Reshaping a minibinder against a kinesin light chain

The surface covered by this binder runs along a series of helical repeats in a kinesin light chain from Rotaria sordida. At one end is the target's first helix, where small residues and tyrosines lie among charged side chains. Farther along, the surface is rich in asparagines, with scattered hydrophobic patches. The 79-residue starting binder laid its first helix across both regions, while its second helix met the target's first.

Target sequence: MGEYSKALSSYERSLEIRKIALPPNHPDLAGSYNNIGSVYDNMDEYSKALSSYERSLEIRKIALPPNHPDFAQSYNNIGIVYNNMGEYSKALSSYERSLKIRKIALPSNHPDLATSYNNIGVVYYNMGEYSKALSFLEKAHEIDRKTLPPNHPHIAQSKRNIDNVKKKM

Starting binder: SYNGNVNAEERRERKIRMYTNALEDIEEMKEYFREALERLKSSGDDEATKEQIELIKEELEELEEMREHIEKALEKAKQ

All structures were predicted, and every effect on binding was computed from them rather than measured. Each mutant was built from the current lead, the best design up to that point, and compared with it. Replacements always refer to the binder.

1. With N5→E + E65→D + H69→T, predicted binding was much stronger. On the binder's second helix, E65 had made no lasting contact, whereas the shorter D65 formed a salt bridge with target K6. T69 rested against target E3 and K6, as the histidine had, and position 5 traded a faint contact with target R160 for one with Q157. Binder N3 also gained a hydrogen bond to target N126, and binder A22 settled against target A7. The new charge pair was a plausible contributor, though no replacement was tested alone. All three were carried forward in the new lead.

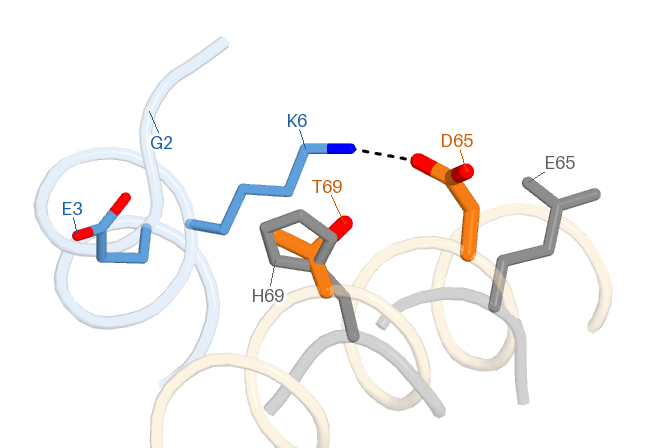
H69→T and E65→D near target G2, E3 and K6, with old side chains in gray, new ones in orange and target residues in blue. In every panel, a dashed line is a polar contact in that particular model; the text follows the consensus of the predictions, so the two can differ.

2. The predicted effect of E5→M + A22→M + E59→M was strongly negative. M5 found hydrophobic company at target V122, Y125 and L137, but the binder as a whole shifted. Position 22 left target A7 and Y11 for N35 and V39, and position 59 exchanged its salt bridge with target R13 for contact with I17. Binder V6 also lost its packing against target V122 and N161. The new contacts apparently did not make up for the old ones, and the lead stayed as it was.

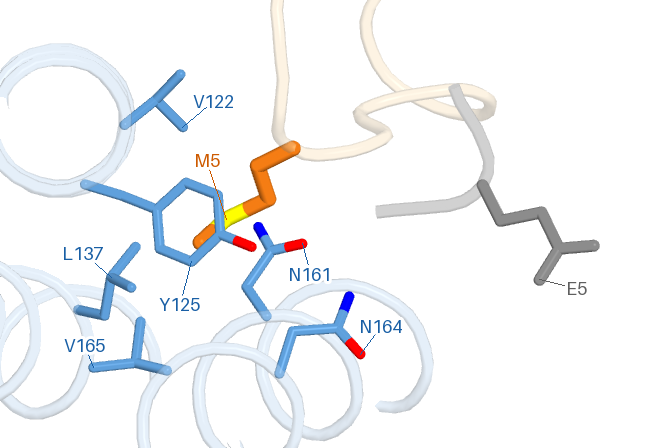
E5→M near target V122, Y125, L137 and N161, with the old binder laid onto the new pose.

3. D25→A sharply reduced predicted binding. From the binder's first helix, the aspartate had lain against target Y11 and S14, hydrogen-bonded to S14 and formed a salt bridge with R18. Alanine kept only the Y11 contact. A short acidic side chain seems well suited to this spot, where it can engage both a hydroxyl and a positive charge.

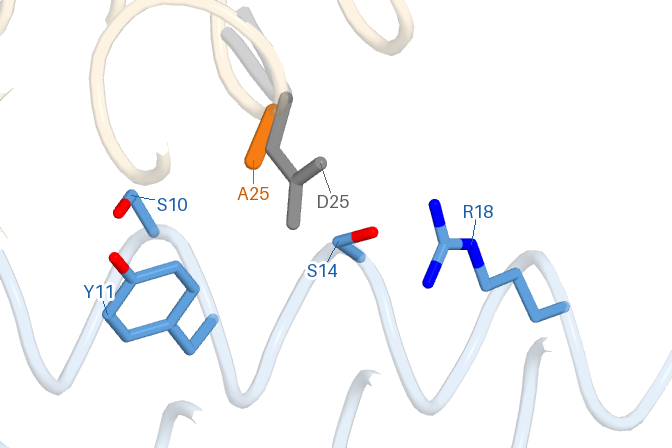
D25→A beside target S10, Y11, S14 and R18.

4. Predicted binding was weaker with F33→I. The phenylalanine, farther along the same helix, had leaned on target I17. Isoleucine made no lasting contact, and neighboring binder Y32 lost its own contact with I17. Hydrophobicity alone was probably not enough here without the reach of the ring.

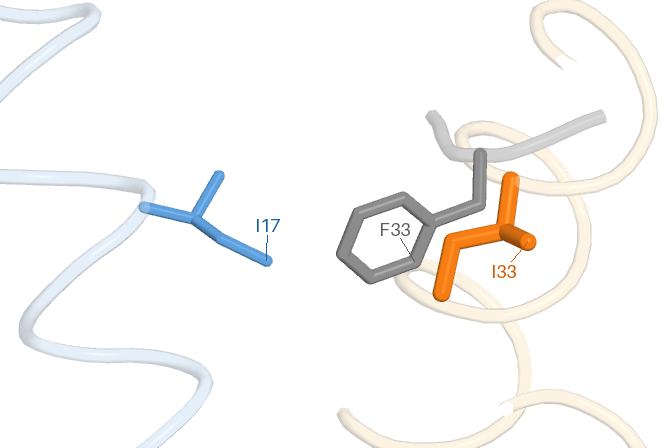
F33→I and target I17.

5. For E5→S + E9→D + D25→H, predicted binding was much weaker, and the complex could not be modelled reliably. In the lead, E5 had only grazed target Q157, while E9 had touched P153 and bonded to Q157 through its backbone. Histidine at 25 removed the negative charge facing target R18. Given mutant 3, that was a likely cause, but the other replacements may have contributed.

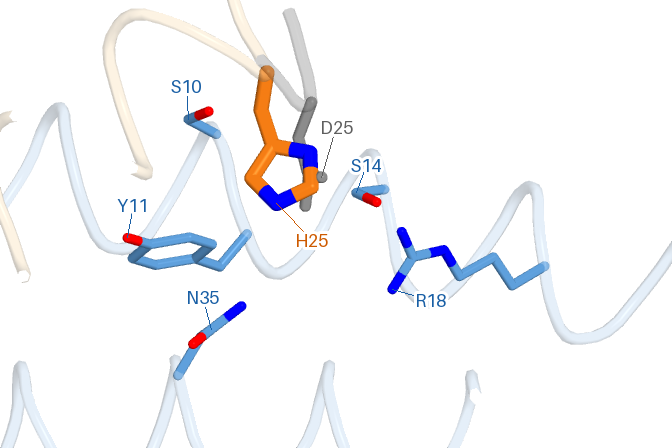
D25→H with target Y11, S14, R18 and N35.

6. Y19→F improved predicted binding. The tyrosine, in the binder's first helix, had rested against target E3 and Y4. Phenylalanine kept those contacts and added A7. Without the hydroxyl, the ring may have fitted more comfortably against the small nonpolar alanine. This mutant became the current lead.

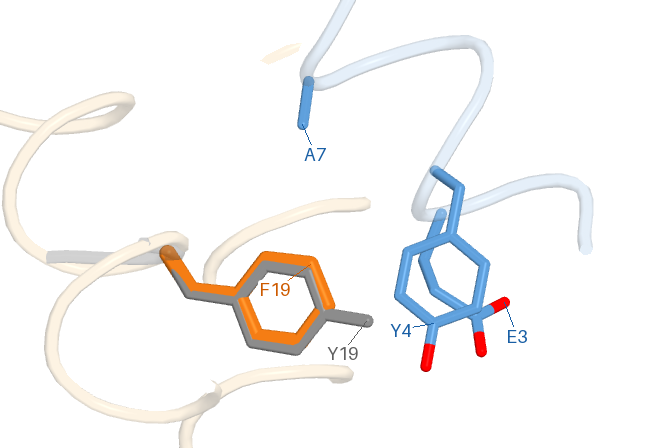
Y19→F against target E3, Y4 and A7.

7. The combination F19→Y + A22→I + A73→H had a strongly negative predicted effect. No trustworthy placement of the binder emerged, so there were no new contacts to inspect. Besides undoing the previous gain, it enlarged two alanines that sat directly against the target: A22 at target A7 and Y11, and A73 at target E3. Crowding was a reasonable explanation, though it could not be pinned on either site.

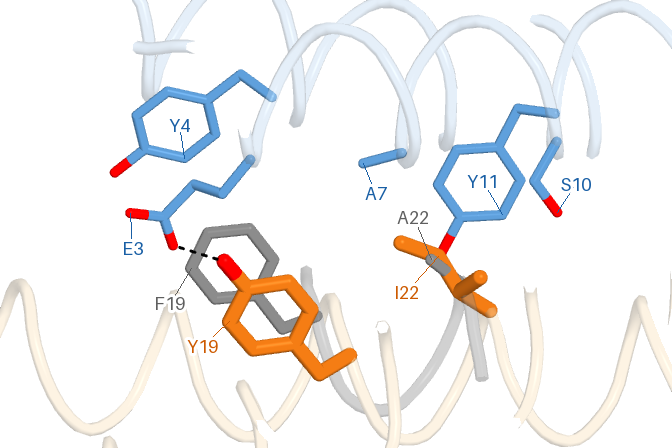
A22→I and F19→Y near target E3, Y4, A7 and Y11.

8. Predicted binding fell steeply with N7→S. Near the start of the binder's first helix, the asparagine had hydrogen-bonded to target N118. Serine held no steady partner, and nearby binder E9 lost its contacts with target P153 and Q157. Serine can also form hydrogen bonds, but it was probably too short to anchor this end of the helix.

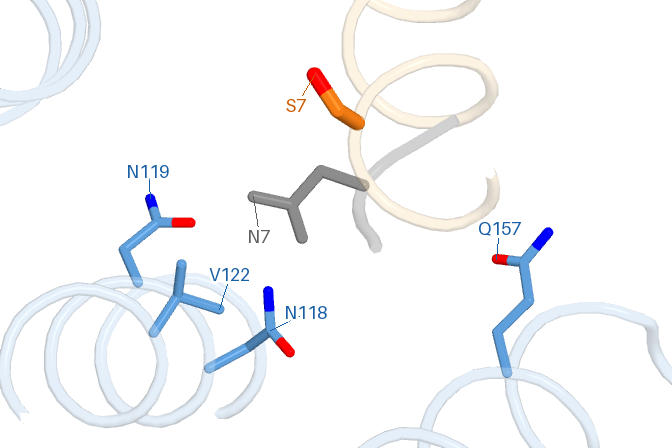
N7→S near target N118, N119, V122 and Q157.

9. V6→M made predicted binding stronger. Valine had touched target V122 and N161, and methionine extended that contact to Y125. The backbone at this position switched its hydrogen bonding from target Q157 to N118 and N161. One turn along the helix, binder E10 gained hydrogen bonds to target N76 and N119 and contact with T115. The longer, flexible side chain seemed to fill the hydrophobic patch better and help seat the polar groups around it. M6 was kept in the new lead.

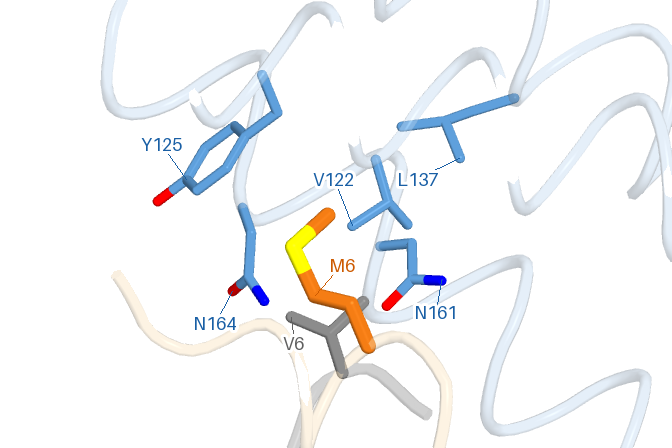
V6→M among target V122, Y125, L137, N161 and N164.

10. With E10→M + E13→Q + D25→A, predicted binding was reduced. M10 lay against target N118 but could not reproduce the glutamate's hydrogen bonds to N76 and N119. Q13 merely brushed target H154, to which E13 had been hydrogen-bonded, and A25 again gave up target S14 and R18. Because D25→A had already been costly alone in an earlier lead, this result said little about the other two replacements.

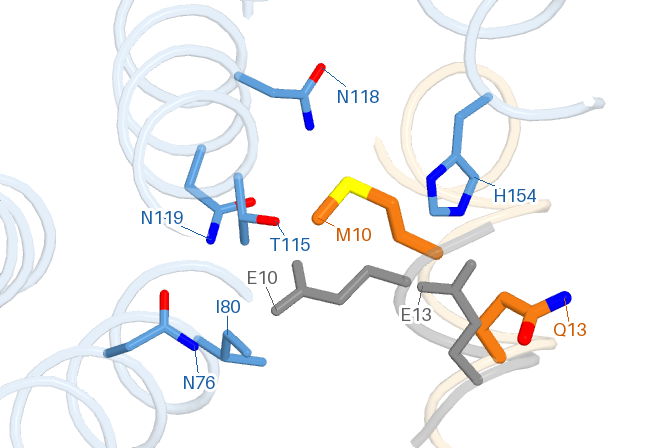
E10→M and E13→Q near target N76, T115, N118, N119 and H154.

11. N3→F + E59→F + E62→V left predicted binding far weaker, with no dependable model of the complex. In the lead, binder N3 had hydrogen-bonded to target N126, while E59 and E62 on the second helix had formed salt bridges with target R13. The nonpolar side chains could supply none of these interactions. Removing polar anchors at both ends of the interface probably explained the loss.

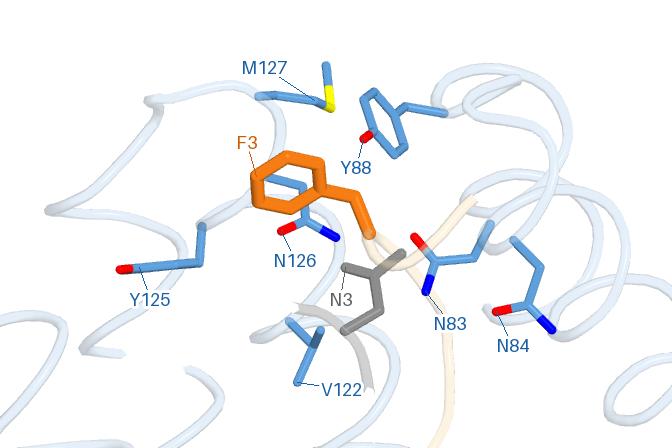
N3→F near target N83, Y88, V122 and N126, with the mutant laid onto the earlier design's pose.

12. Predicted binding was essentially unchanged by E28→D. The shorter acid lost the glutamate's salt bridge with target R18 and found no other partner. That bridge therefore looked dispensable, perhaps because binder D25 already paired with the same arginine. The lead retained E28.

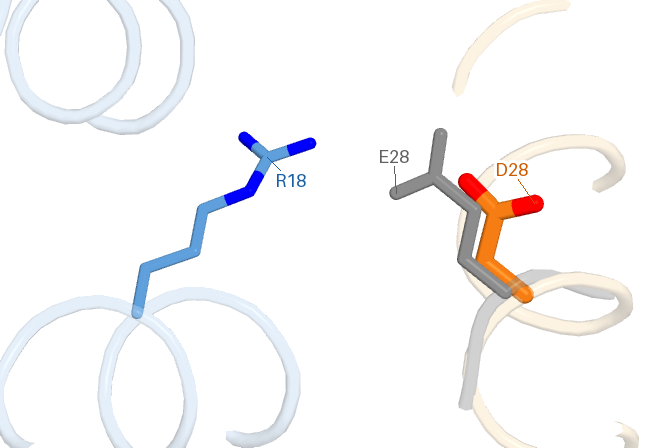
E28→D and target R18.

13. The predicted effect of R11→K was neutral. Although this position lay in the binder's first helix, neither side chain made lasting contact with the target. Exchanging one positive residue for another presumably left the interface little to respond to, and R11 stayed.

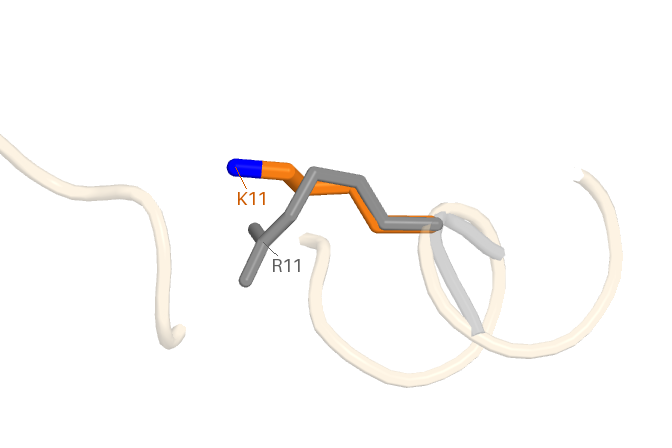
R11→K, with no target residue close enough to be drawn.

14. Y2→L left predicted binding about the same. The tyrosine, in the loop before the binder's first helix, had only skimmed target N126, whereas leucine nestled against Y125 and N164. Those added contacts brought no clear gain, possibly because a terminal loop holds them loosely. The replacement was not carried forward.

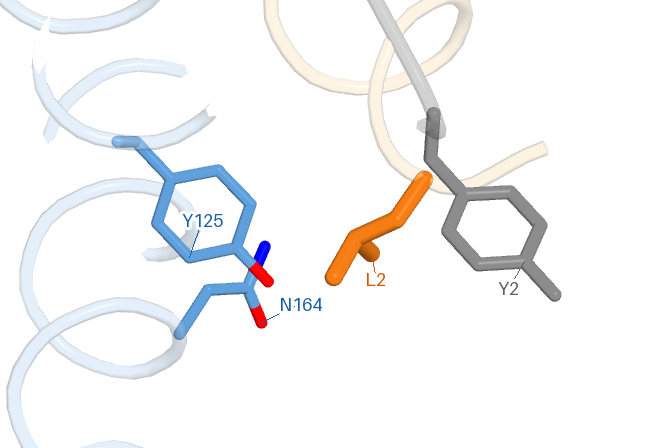
Y2→L beside target Y125 and N164.

15. For N3→H + E28→D + D65→W, the predicted effect was strongly negative. H3 lost the hydrogen bond to target N126, and D28 again lost the bridge to R18. W65 gave up the salt bridge with target K6 for a glancing contact with K48. Binder M6, E9 and E10 also lost some of their contacts. Since E28→D had been neutral alone, suspicion fell on positions 3 and 65, though their effects could not be separated.

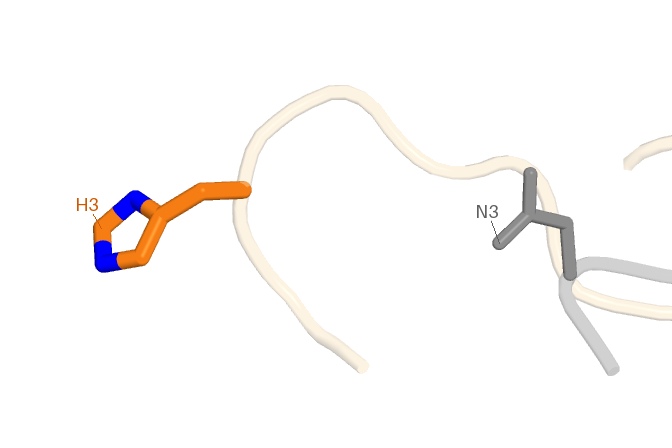
N3→H, with the old binder laid onto the new pose and no target residue close enough to be drawn.

16. Predicted binding was reduced by A22→V. Valine kept the alanine's contacts with target A7 and Y11, including the backbone hydrogen bond, so the local contacts did not explain the result. Farther away, binder M6, A8 and E10 lost hydrogen bonds to target N118, Q157 and N76, respectively. Extra bulk may have nudged the whole helix, an idea consistent with the losses in the mutants carrying methionine or isoleucine here.

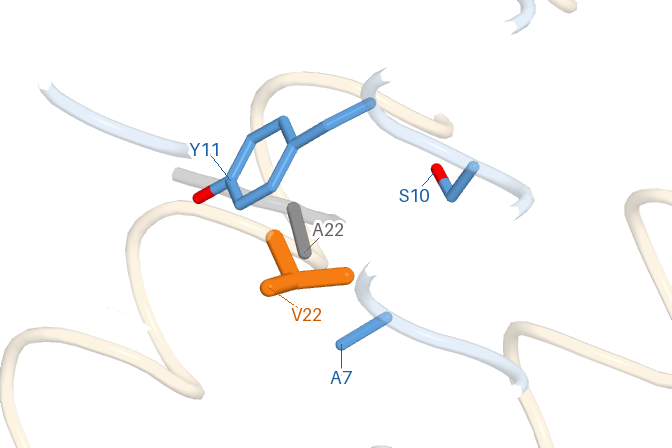
A22→V against target A7, S10 and Y11.

17. R14→S + D65→Y + I70→A weakened predicted binding greatly, and the binder's position became uncertain. Binder R14 had reached into the middle of the site, forming a salt bridge with target D41, hydrogen-bonding to Y53 and N77, and lying against I80. Serine has neither that length nor that charge. Y65 also removed the acid facing target K6, and A70 trimmed a side chain that had covered target K6 and A7. Any of these changes could have mattered.

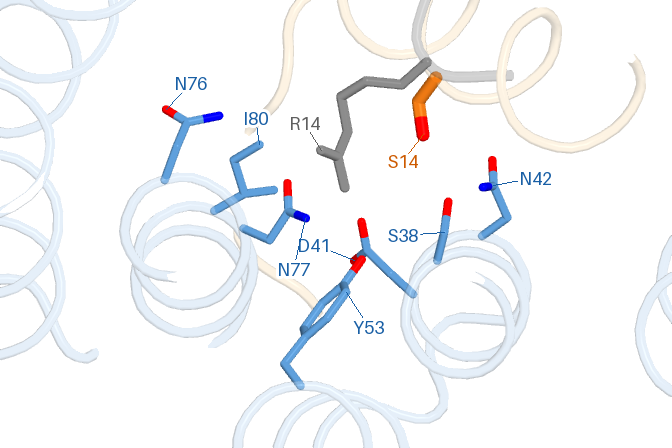
R14→S near target D41, Y53, N77 and I80, with the mutant laid onto the earlier design's pose.

18. With E59→F alone, predicted binding was much weaker. The ring rested against target R13 but could not replace the glutamate's salt bridge. At the far end of the interface, binder M6, A8 and E10 lost the same hydrogen bonds as in mutant 16. Together with mutants 2 and 11, this suggested that position 59 needed its negative charge more than added nonpolar contact.

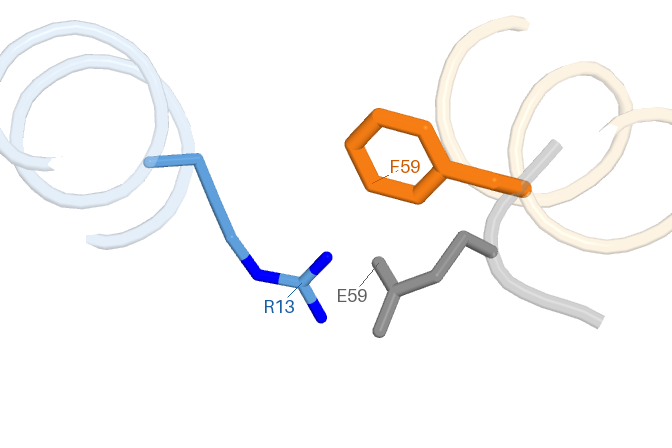
E59→F beside target R13.

The best design overall was mutant 9, which carried N5→E + V6→M + Y19→F + E65→D + H69→T. Its modelled interface was confident, and its predicted binding was much stronger than that of the starting binder.

Final binder: SYNGEMNAEERRERKIRMFTNALEDIEEMKEYFREALERLKSSGDDEATKEQIELIKEELEELEDMRETIEKALEKAKQ

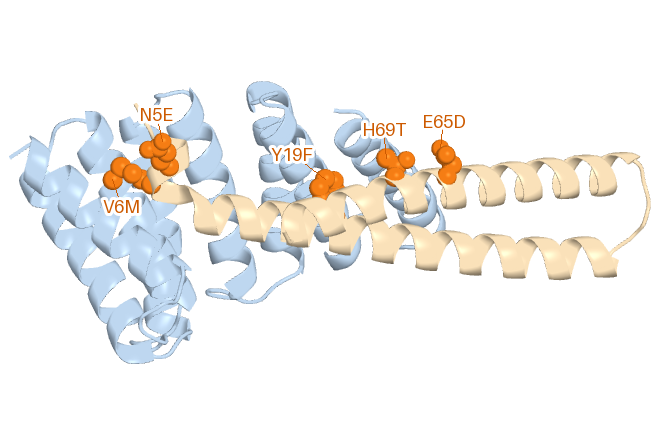
The final complex, with the target in pale blue, the binder in pale orange and side chains that differ from the start as orange spheres.

Against this target, the predictions favor acidic side chains facing the basic residues of its first helix. The clearest cases are binder D25, at target S14 and R18, and binder E59, at target R13. Binder E62 and D65 fit the same pattern at target R13 and K6, but were only changed in combinations. Across the rest of the site, the models favor binder N7, an amide that reaches target N118. They also support keeping binder R14 at target D41 and binder N3 at target N126, on less direct evidence.

For nonpolar positions, the predictions favor a matched size: methionine at binder position 6 for target V122 and Y125, phenylalanine at 19 for target Y4 and A7, and phenylalanine at 33 for target I17. Position 22 does best as a small alanine against target A7 and Y11. Binder positions 2, 11 and 28 tolerated the replacements tried. The changes to avoid, by these predictions, are adding bulk at 22, shortening the side chains at 7 and 33, and trading the charges at 25 or 59 for nonpolar contact.